User: My target is a dehydratase from Nocardiaceae, with this sequence: MTDTAPTPDLAEFPLRRRGAYFEKFETGKVFPHHWGRSITTADNVLFSTALAHWSPLYLNAEYARAHGHKDSQLNPFLVLCTVVGLSVEDLSESAGPFLGIEECVFERPVYPGDTVRTESVVLDSRPSASRPGYGIVTWRTTAFDQNDEVILRFVRKNLLAGQKLL

My starting design is an 86-residue minibinder: GDIEIKLTLKLNPDFLPDGKKSKEVTVVIRYNDDTGRFSIEATAVTTDDDGDEDVEEVEIDFVATPDNFDSTALLLALQIMKLFFN

This is the structural model for those sequences.
């Protein structure tokens, strides 16, 4: 048996990846990222257990309630990973290396059943001095719950190819 | 050339079990795309309610295969972070 899957037209691919070069990310541009998602107890238990992150705040509802929470708290790293994942759909078209997350502030606890939405704003986009043909894009991502209250914010950076490398 | 990924975050008492005032985590992952070498350095500083600090540090250095380096690097970074949150 041979693999006969058709090869896409390459000329169409570069045009469809308009976010692949850093010059498209102008300072101040806002990306109200795609539909959010609700995060459940099942997500929380799976994530926390898989990482052996045994904090009683995330896995023991009686402990969490004794400490002023209405339910076991969602693991803050699960929330962070969810927020990053929601933003990647808009930013994955940039096709550049992820350089990190800084200034990460967890503003409020999140609980099972809460719905998270995110948006990002470009803080800076400039050519890289150390990697000719590339730029560094910096943006702030802010996550909101279903009541439009901020739950998490951070600054992220990506190294992105410039238009000339296409 | 080296690619550096840096993660910094701070957790306040709302996110920590009893007796902990704050936790600060820094993880630096370096990847050399010429050699496939990963270097991971992680530091977690936990301050308790009495002001005493507990510092945990981890350093890992290895060479990943080209077939799995992106997902392996992410999973290893998450697993290192769990050492600082348990």
């Amino acid at each position: 048996m041979t693999d006969t899957a058709p090869t896409p037209d390459l000329a169409e691919f570069p045009l469809r990846r308009r976010g692949a070069y850093f010059e498209k990310f102008e300072t101040g541009k806002v990306f109200p990222h795609h539909w959010g998602r609700s995060i459940t107890t099942a997500d929380n238990v799976l994530f926390s257990t898989a990482l052996a992150h045994w904090s009683p705040l995330y896995l023991n509802a009686e402990y969490a309630r004794a400490h002023g929470h209405k339910d076991s708290q969602l693991n803050p790293f699960l929330v962070l990973c969810t927020v990053v994942g929601l933003s990647v759909e808009d930013l994955s078209e940039s096709a550049g290396p992820f350089l990190g997350i800084e200034e990460c502030v967890f503003e409020r606890p999140v609980y099972p059943g809460d719905t998270v939405r995110t948006e990002s704003v470009v803080l800076d986009s400039r050519p890289s001095a150390s990697r000719p043909g590339y730029g560094i894009v910096t943006w702030r991502t802010t996550a909101f719950d279903q009541n439009d209250e901020v739950i998490l914010r951070f600054v992220r950076k990506n190294l992105l190819a410039g238009q000339k490398l296409l | 050339g080296d690619i550096e990924i840096k993660l910094t975050l701070k957790l306040n008492p709302d996110f920590l079990p009893d007796g902990k005032k704050s936790k600060e985590v820094t993880v630096v992952i370096r990847y050399n795309d010429d050699t496939g070498r990963f270097s991971i350095e992680a530091t977690a500083v936990t301050t308790d309610d009495d002001g005493d600090e507990d510092v945990e540090e981890v350093e890992i250095d290895f060479v990943a295969t080209p077939d799995n380096f992106d997902s392996t690097a992410l999973l290893l970074a998450l697993q290192i972070m769990k050492l600082f949150f348990n």

What site does it sit on?

Reply: It sits along an exposed target strand and the hydrophobic surface beside it. All structures and outcomes here are model predictions, so experiments might show something different.

The binder's first strand pairs with the target through backbone hydrogen bonds from K6 and T8. Along that strand, binder I5, L7, L9 and L11 rest against target F98, L99, I101, F77, C104, P76 and F106. Binder F15, in the following loop, reaches target R108 and P109, while binder M81 and F85, around the end of the helix, meet target F77.

User: How would binding shift if the binder took on M81S?

Reply: It would probably not shift. Serine at this helix position still touches target F77, so methionine's length seems dispensable. New contacts appear elsewhere, including a hydrogen bond from binder N12 to target E107, without a net gain. The starting design remains the best so far.

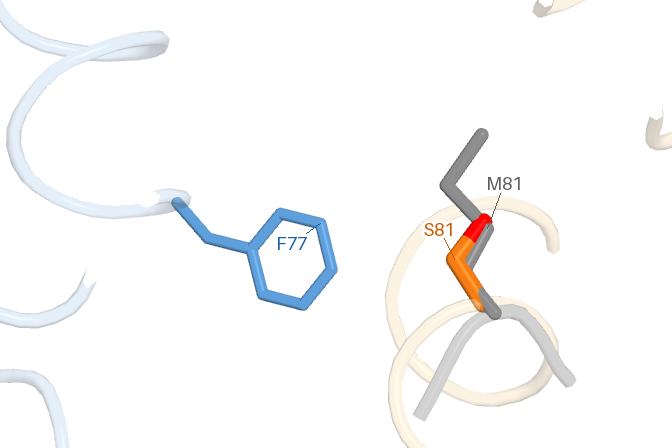
M81S beside target F77, with the old binder laid onto the new pose, the old side chain gray, the new one orange and the target's residues blue. In every panel, a dashed line is a polar contact in that particular model; the text follows the consensus of the predictions, so the two can differ.

User: Is N12H something I'd regret ordering, binding-wise?

Reply: Probably; predicted binding gets worse. Binder N12, in the loop after the first strand, only grazes target F106, yet the histidine variant cannot be placed reliably on the target. That faint contact doesn't explain the loss, though the loop may need asparagine's size or backbone preferences. N12 stays.

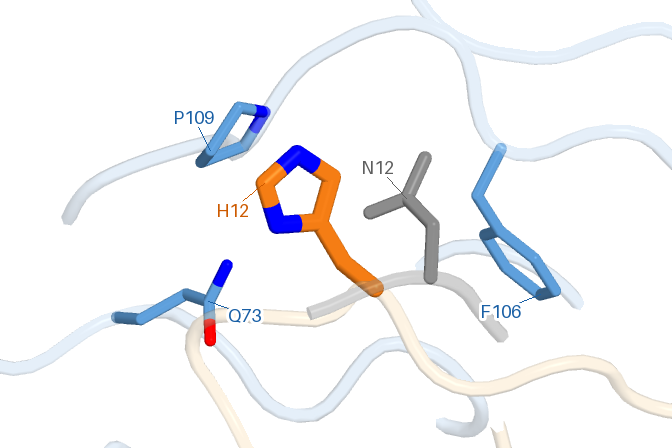
N12H laid onto the earlier pose, with target Q73, F106 and P109.

User: If L7Q were made, would binding suffer?

Reply: Yes, binding is predicted to suffer. Binder L7 lies against target I101 in the paired strands, and with glutamine no dependable binding arrangement emerges. A polar amide is probably a poor partner for that nonpolar side chain, so the change is dropped.

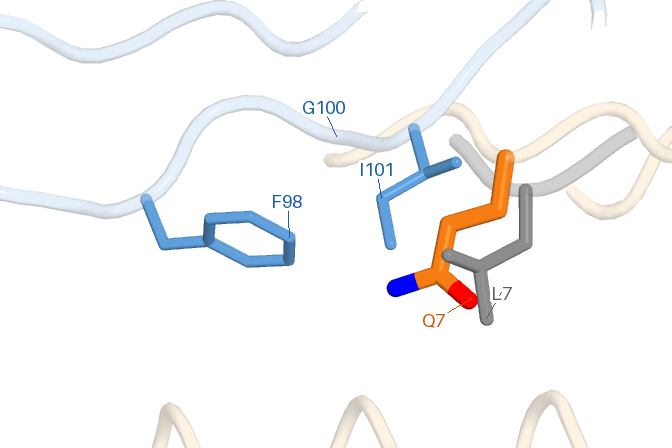
L7Q with target F98, G100 and I101.

User: What would N86R do to binding?

Reply: It would probably leave it about the same. The binder's terminal asparagine leans on target W54, whereas arginine only brushes target S55. The W54 contact therefore seems to contribute little, and the change is not kept.

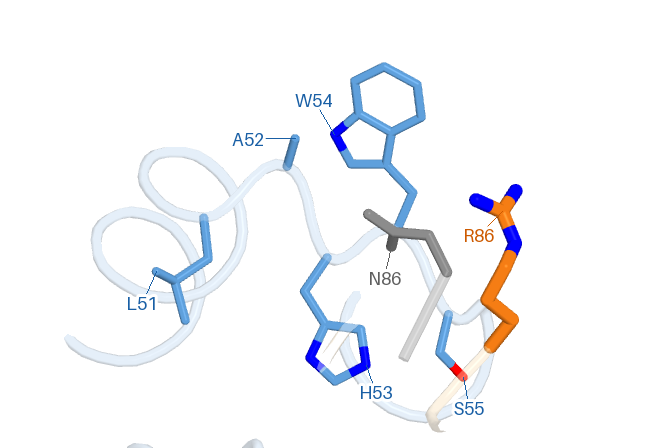
N86R with target L51, A52, H53, W54 and S55.

User: Would I regret ordering L9E?

Reply: Probably; modelled binding gets worse. Binder L9 points from the strand toward target F77 and C104, and the glutamate variant finds no convincing position. Burying a negative charge among those hydrophobic residues is likely costly, so leucine stays.

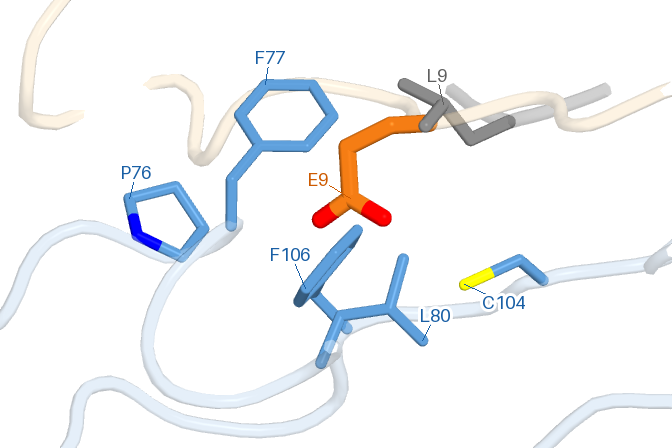
L9E laid onto the earlier pose, with target P76, F77, L80, C104 and F106.

User: Would binding suffer with D2Y?

Reply: No, it is expected to hold steady. Binder D2, at the start of the strand, only skims target R131, and tyrosine makes no lasting contact. Any attraction between the aspartate and that arginine appears unimportant. The best design so far is unchanged.

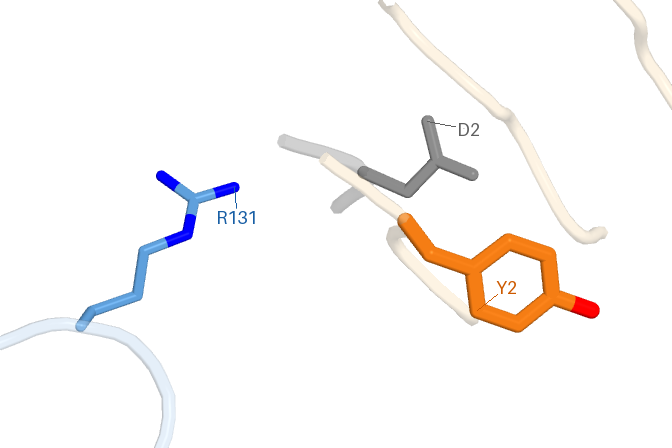
D2Y with target R131.

User: How would binding shift with I3T?

Reply: It would probably not shift. Binder I3 lightly touches target P97, L99 and R131, and threonine loses even that. Elsewhere, binder N12 gains a hydrogen bond to target E107, while binder I5 and T8 lose contacts with target L99 and E103, respectively. This end of the strand looks peripheral, and I3 stays.

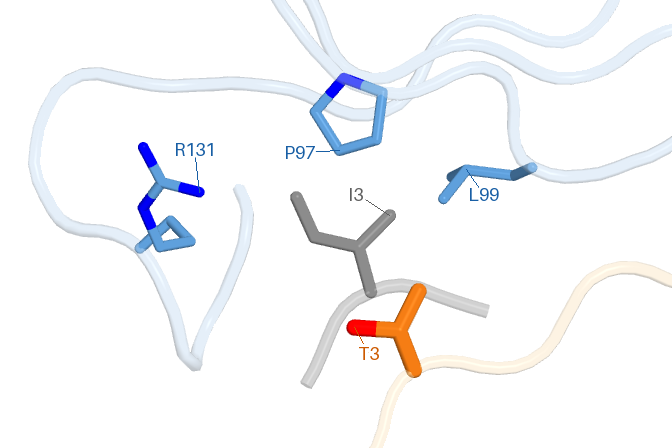
I3T with target P97, L99 and R131.

User: Is I5D a change I'd regret?

Reply: Probably; computed binding gets worse. Binder I5 covers target F98 and L99, and with aspartate the complex has no reliable arrangement. A short, charged side chain presumably cannot replace that hydrophobic contact, so I5 stays.

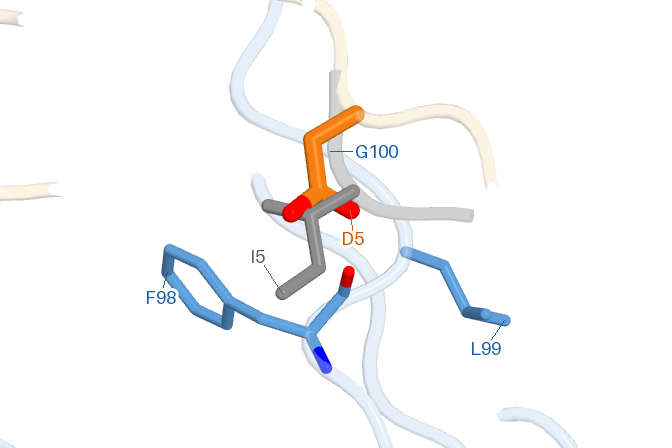
I5D with target F98, L99 and G100.

User: If L11F + F15L + F69P were made, would binding suffer?

Reply: No, predicted binding would actually improve. In the binder's strand, F11 keeps leucine's contacts with target P76 and F106 and adds target F77. In the loop, binder L15 still meets target P76, F106, R108 and P109, although the backbone hydrogen bond to target Y58 goes. Binder position 69, in the helix, has no stable target contact before or after.

The larger ring at position 11 may fill the aromatic patch better, but this step cannot separate the three changes. All are carried into the new best design so far.

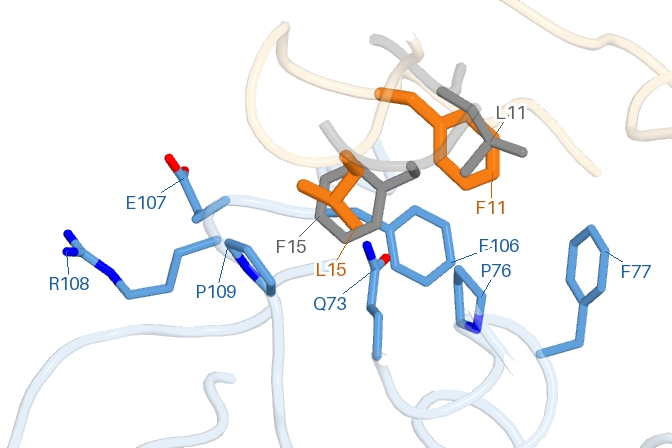
L11F + F15L with target Q73, P76, F77, F106, E107, R108 and P109.

User: How would binding shift if that design took on T65P?

Reply: It would probably strengthen. Neither residue at this binder loop position makes steady contact with the target, so the effect looks indirect. Binder N12 now rests on target E107, and binder L78 on target L51. Proline restricts the backbone and may steady the loop leading into the helix, though the contacts don't establish that. P65 is kept.

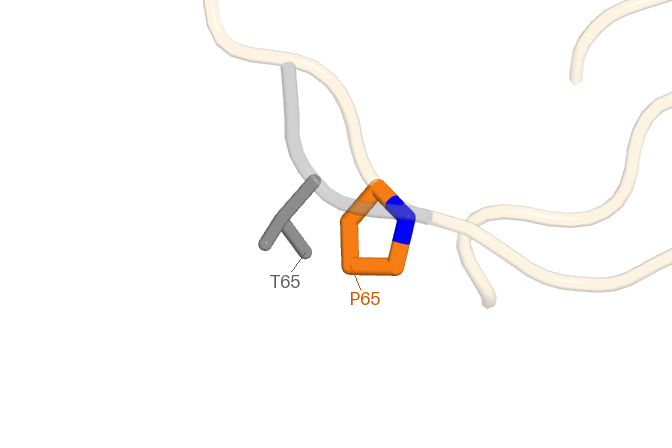
T65P, with no target residue near enough to be drawn.

User: Would I regret ordering L15K?

Reply: Probably; predicted binding gets far worse. Binder L15 nestles against target F106, R108 and P109, and the lysine variant has no trustworthy placement. Phenylalanine and leucine both fit here, which suggests a need for a nonpolar side chain. Lysine would also bring positive charge near target R108. L15 stays.

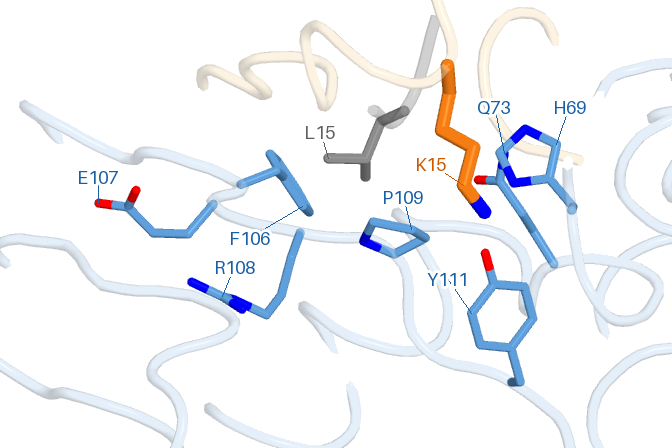
L15K laid onto the earlier pose, with target residues including F106, R108 and P109.

User: If L74F were made, would binding suffer?

Reply: No, modelled binding would improve. Binder L74, in the helix, has no consistent target contact, whereas phenylalanine reaches target C81 and F98. The ring probably bridges a gap that leucine leaves open. Binder K6 and D70 also gain hydrogen bonds to the backbone of target L99 and F98, respectively, although binder L78 leaves target L51. F74 joins the best design so far.

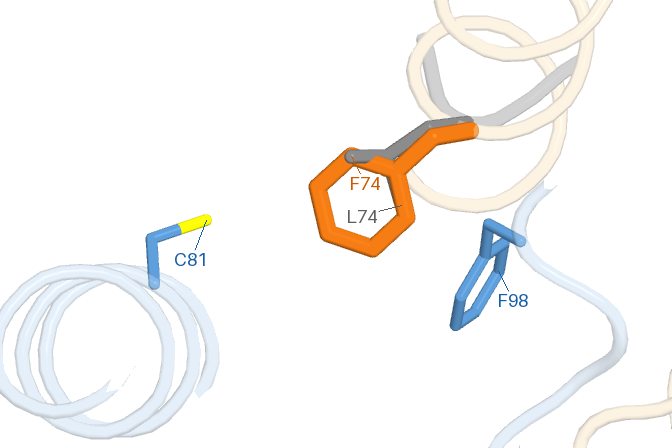
L74F with target C81 and F98.

User: How would binding respond to L9F?

Reply: It would likely weaken a great deal. Phenylalanine keeps binder L9's contacts with target C104 and F106 and adds target L80. Other packing appears too, but binder N12 loses its hydrogen bond to the backbone of target E107. The ring may be too bulky for the strand and loop to sit properly, though the contacts alone don't explain so large a drop. L9 stays.

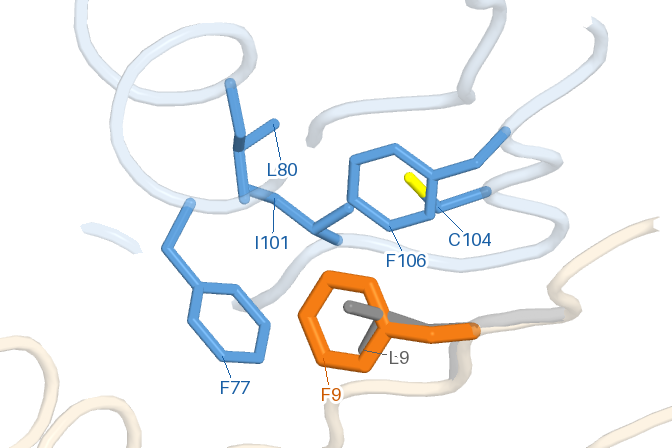
L9F with target F77, L80, I101, C104 and F106.

User: Is L7F something I'd regret ordering?

Reply: No, it improves predicted binding. In the best design so far, binder L7 only just reaches target I101, while phenylalanine lies against both I101 and F98 of the target. Binder T8 gains a backbone hydrogen bond with target E103, binder D14 gains one to target H69, and binder K6 meets target E102. Together with the glutamine result, this suggests a spot that suits a large hydrophobic side chain. F7 is carried forward.

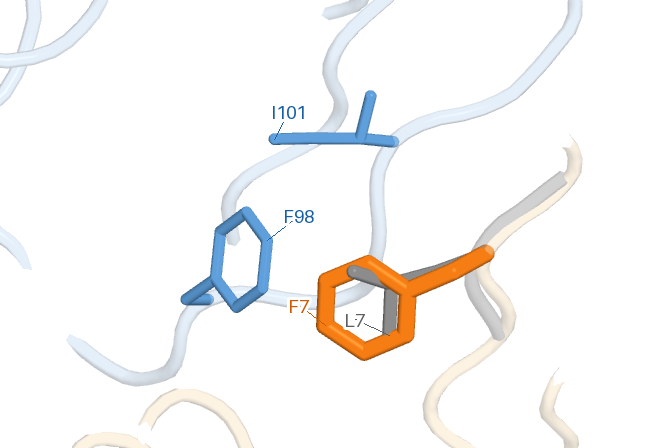
L7F with target F98 and I101.

User: With F7 in the binder, would binding suffer from L9F?

Reply: Yes, it is again predicted to suffer badly. The ring adds target F77 and L80 to leucine's contacts with C104 and F106. However, binder F7 comes off target I101, and the hydrogen bonds just gained by binder T8 and D14 disappear. Both attempts fit the idea that extra bulk here disturbs neighboring interactions, even while touching more of the target. L9 stays.

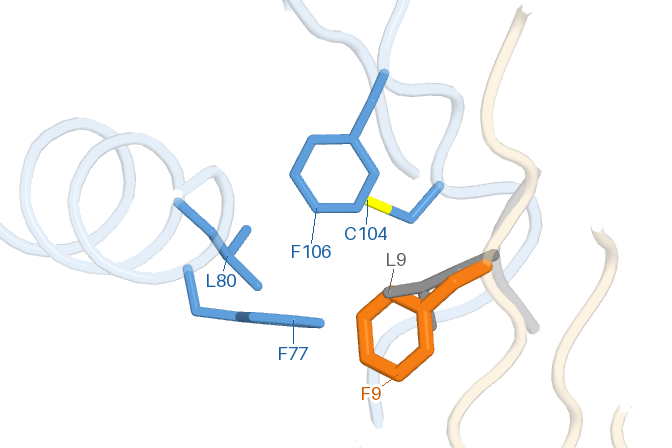
L9F with target F77, L80, C104 and F106.

User: How would binding shift with D14V + L16Y + P17A?

Reply: It would likely weaken sharply. In this binder loop, the backbone of D14 hydrogen-bonds to target H69 and Q73, and that of L16 to target H69. Afterward those bonds are gone: V14 retains only its contact with target P109, and Y16 merely grazes target L57 and H69. Binder A17 trades proline's faint touch on those two residues for target H67, but binder D18 loses H67, and binder N12 and L78 lose packing against target E107 and C81.

Since the lost bonds come from the backbone, the loop has probably changed shape. No single change can be blamed, and none is kept.

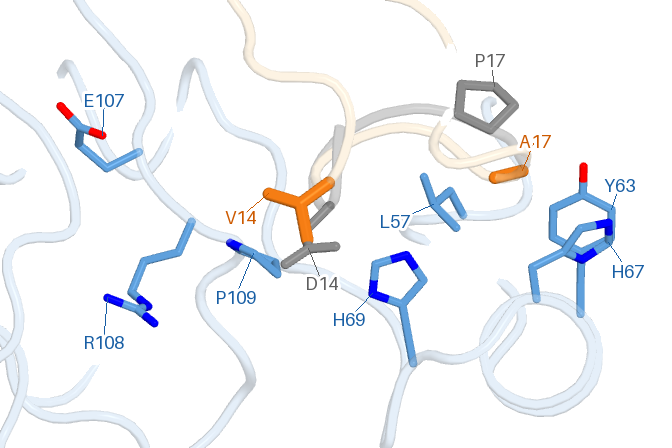
D14V + P17A with target L57, Y63, H67, H69, E107, R108 and P109.

User: Which design comes out best overall?

Reply: The one carrying L7F + L11F + F15L + T65P + F69P + L74F. It is predicted to bind far better than the start, with a confidently modelled interface.

Its sequence is: GDIEIKFTLKFNPDLLPDGKKSKEVTVVIRYNDDTGRFSIEATAVTTDDDGDEDVEEVEIDFVAPPDNPDSTAFLLALQIMKLFFN

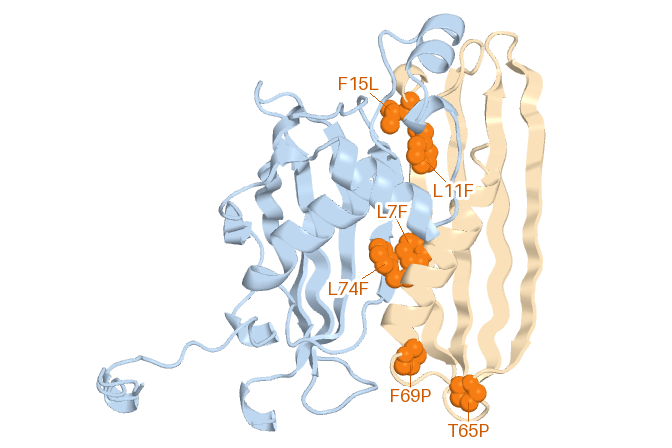
The whole final complex, with the target pale blue, the binder pale orange and the side chains that differ from the start as orange spheres.

User: What does this target want from a binder?

Reply: The predictions favor a strand whose backbone pairs with the target from I101 to F106 and whose alternating side chains are hydrophobic and sized to fit. That means isoleucine at binder position 5 against target F98 and L99, phenylalanine at 7 against target F98 and I101, and leucine at 9 against target C104 and F106. Binder F11 and L15 extend that surface toward target F77 and P109, though their benefit is seen only together with binder P69.

They also favor an aromatic ring at binder position 74, reaching target C81 and F98, and proline at binder position 65, away from the interface. The changes tried at binder positions 2, 3, 81 and 86 make little difference.

They disfavor charge at binder positions 5, 9 and 15, a polar amide at 7, phenylalanine's bulk at 9 and histidine at 12. They also argue for preserving the binder loop from D14 to P17, whose backbone hydrogen-bonds to target H69 and Q73.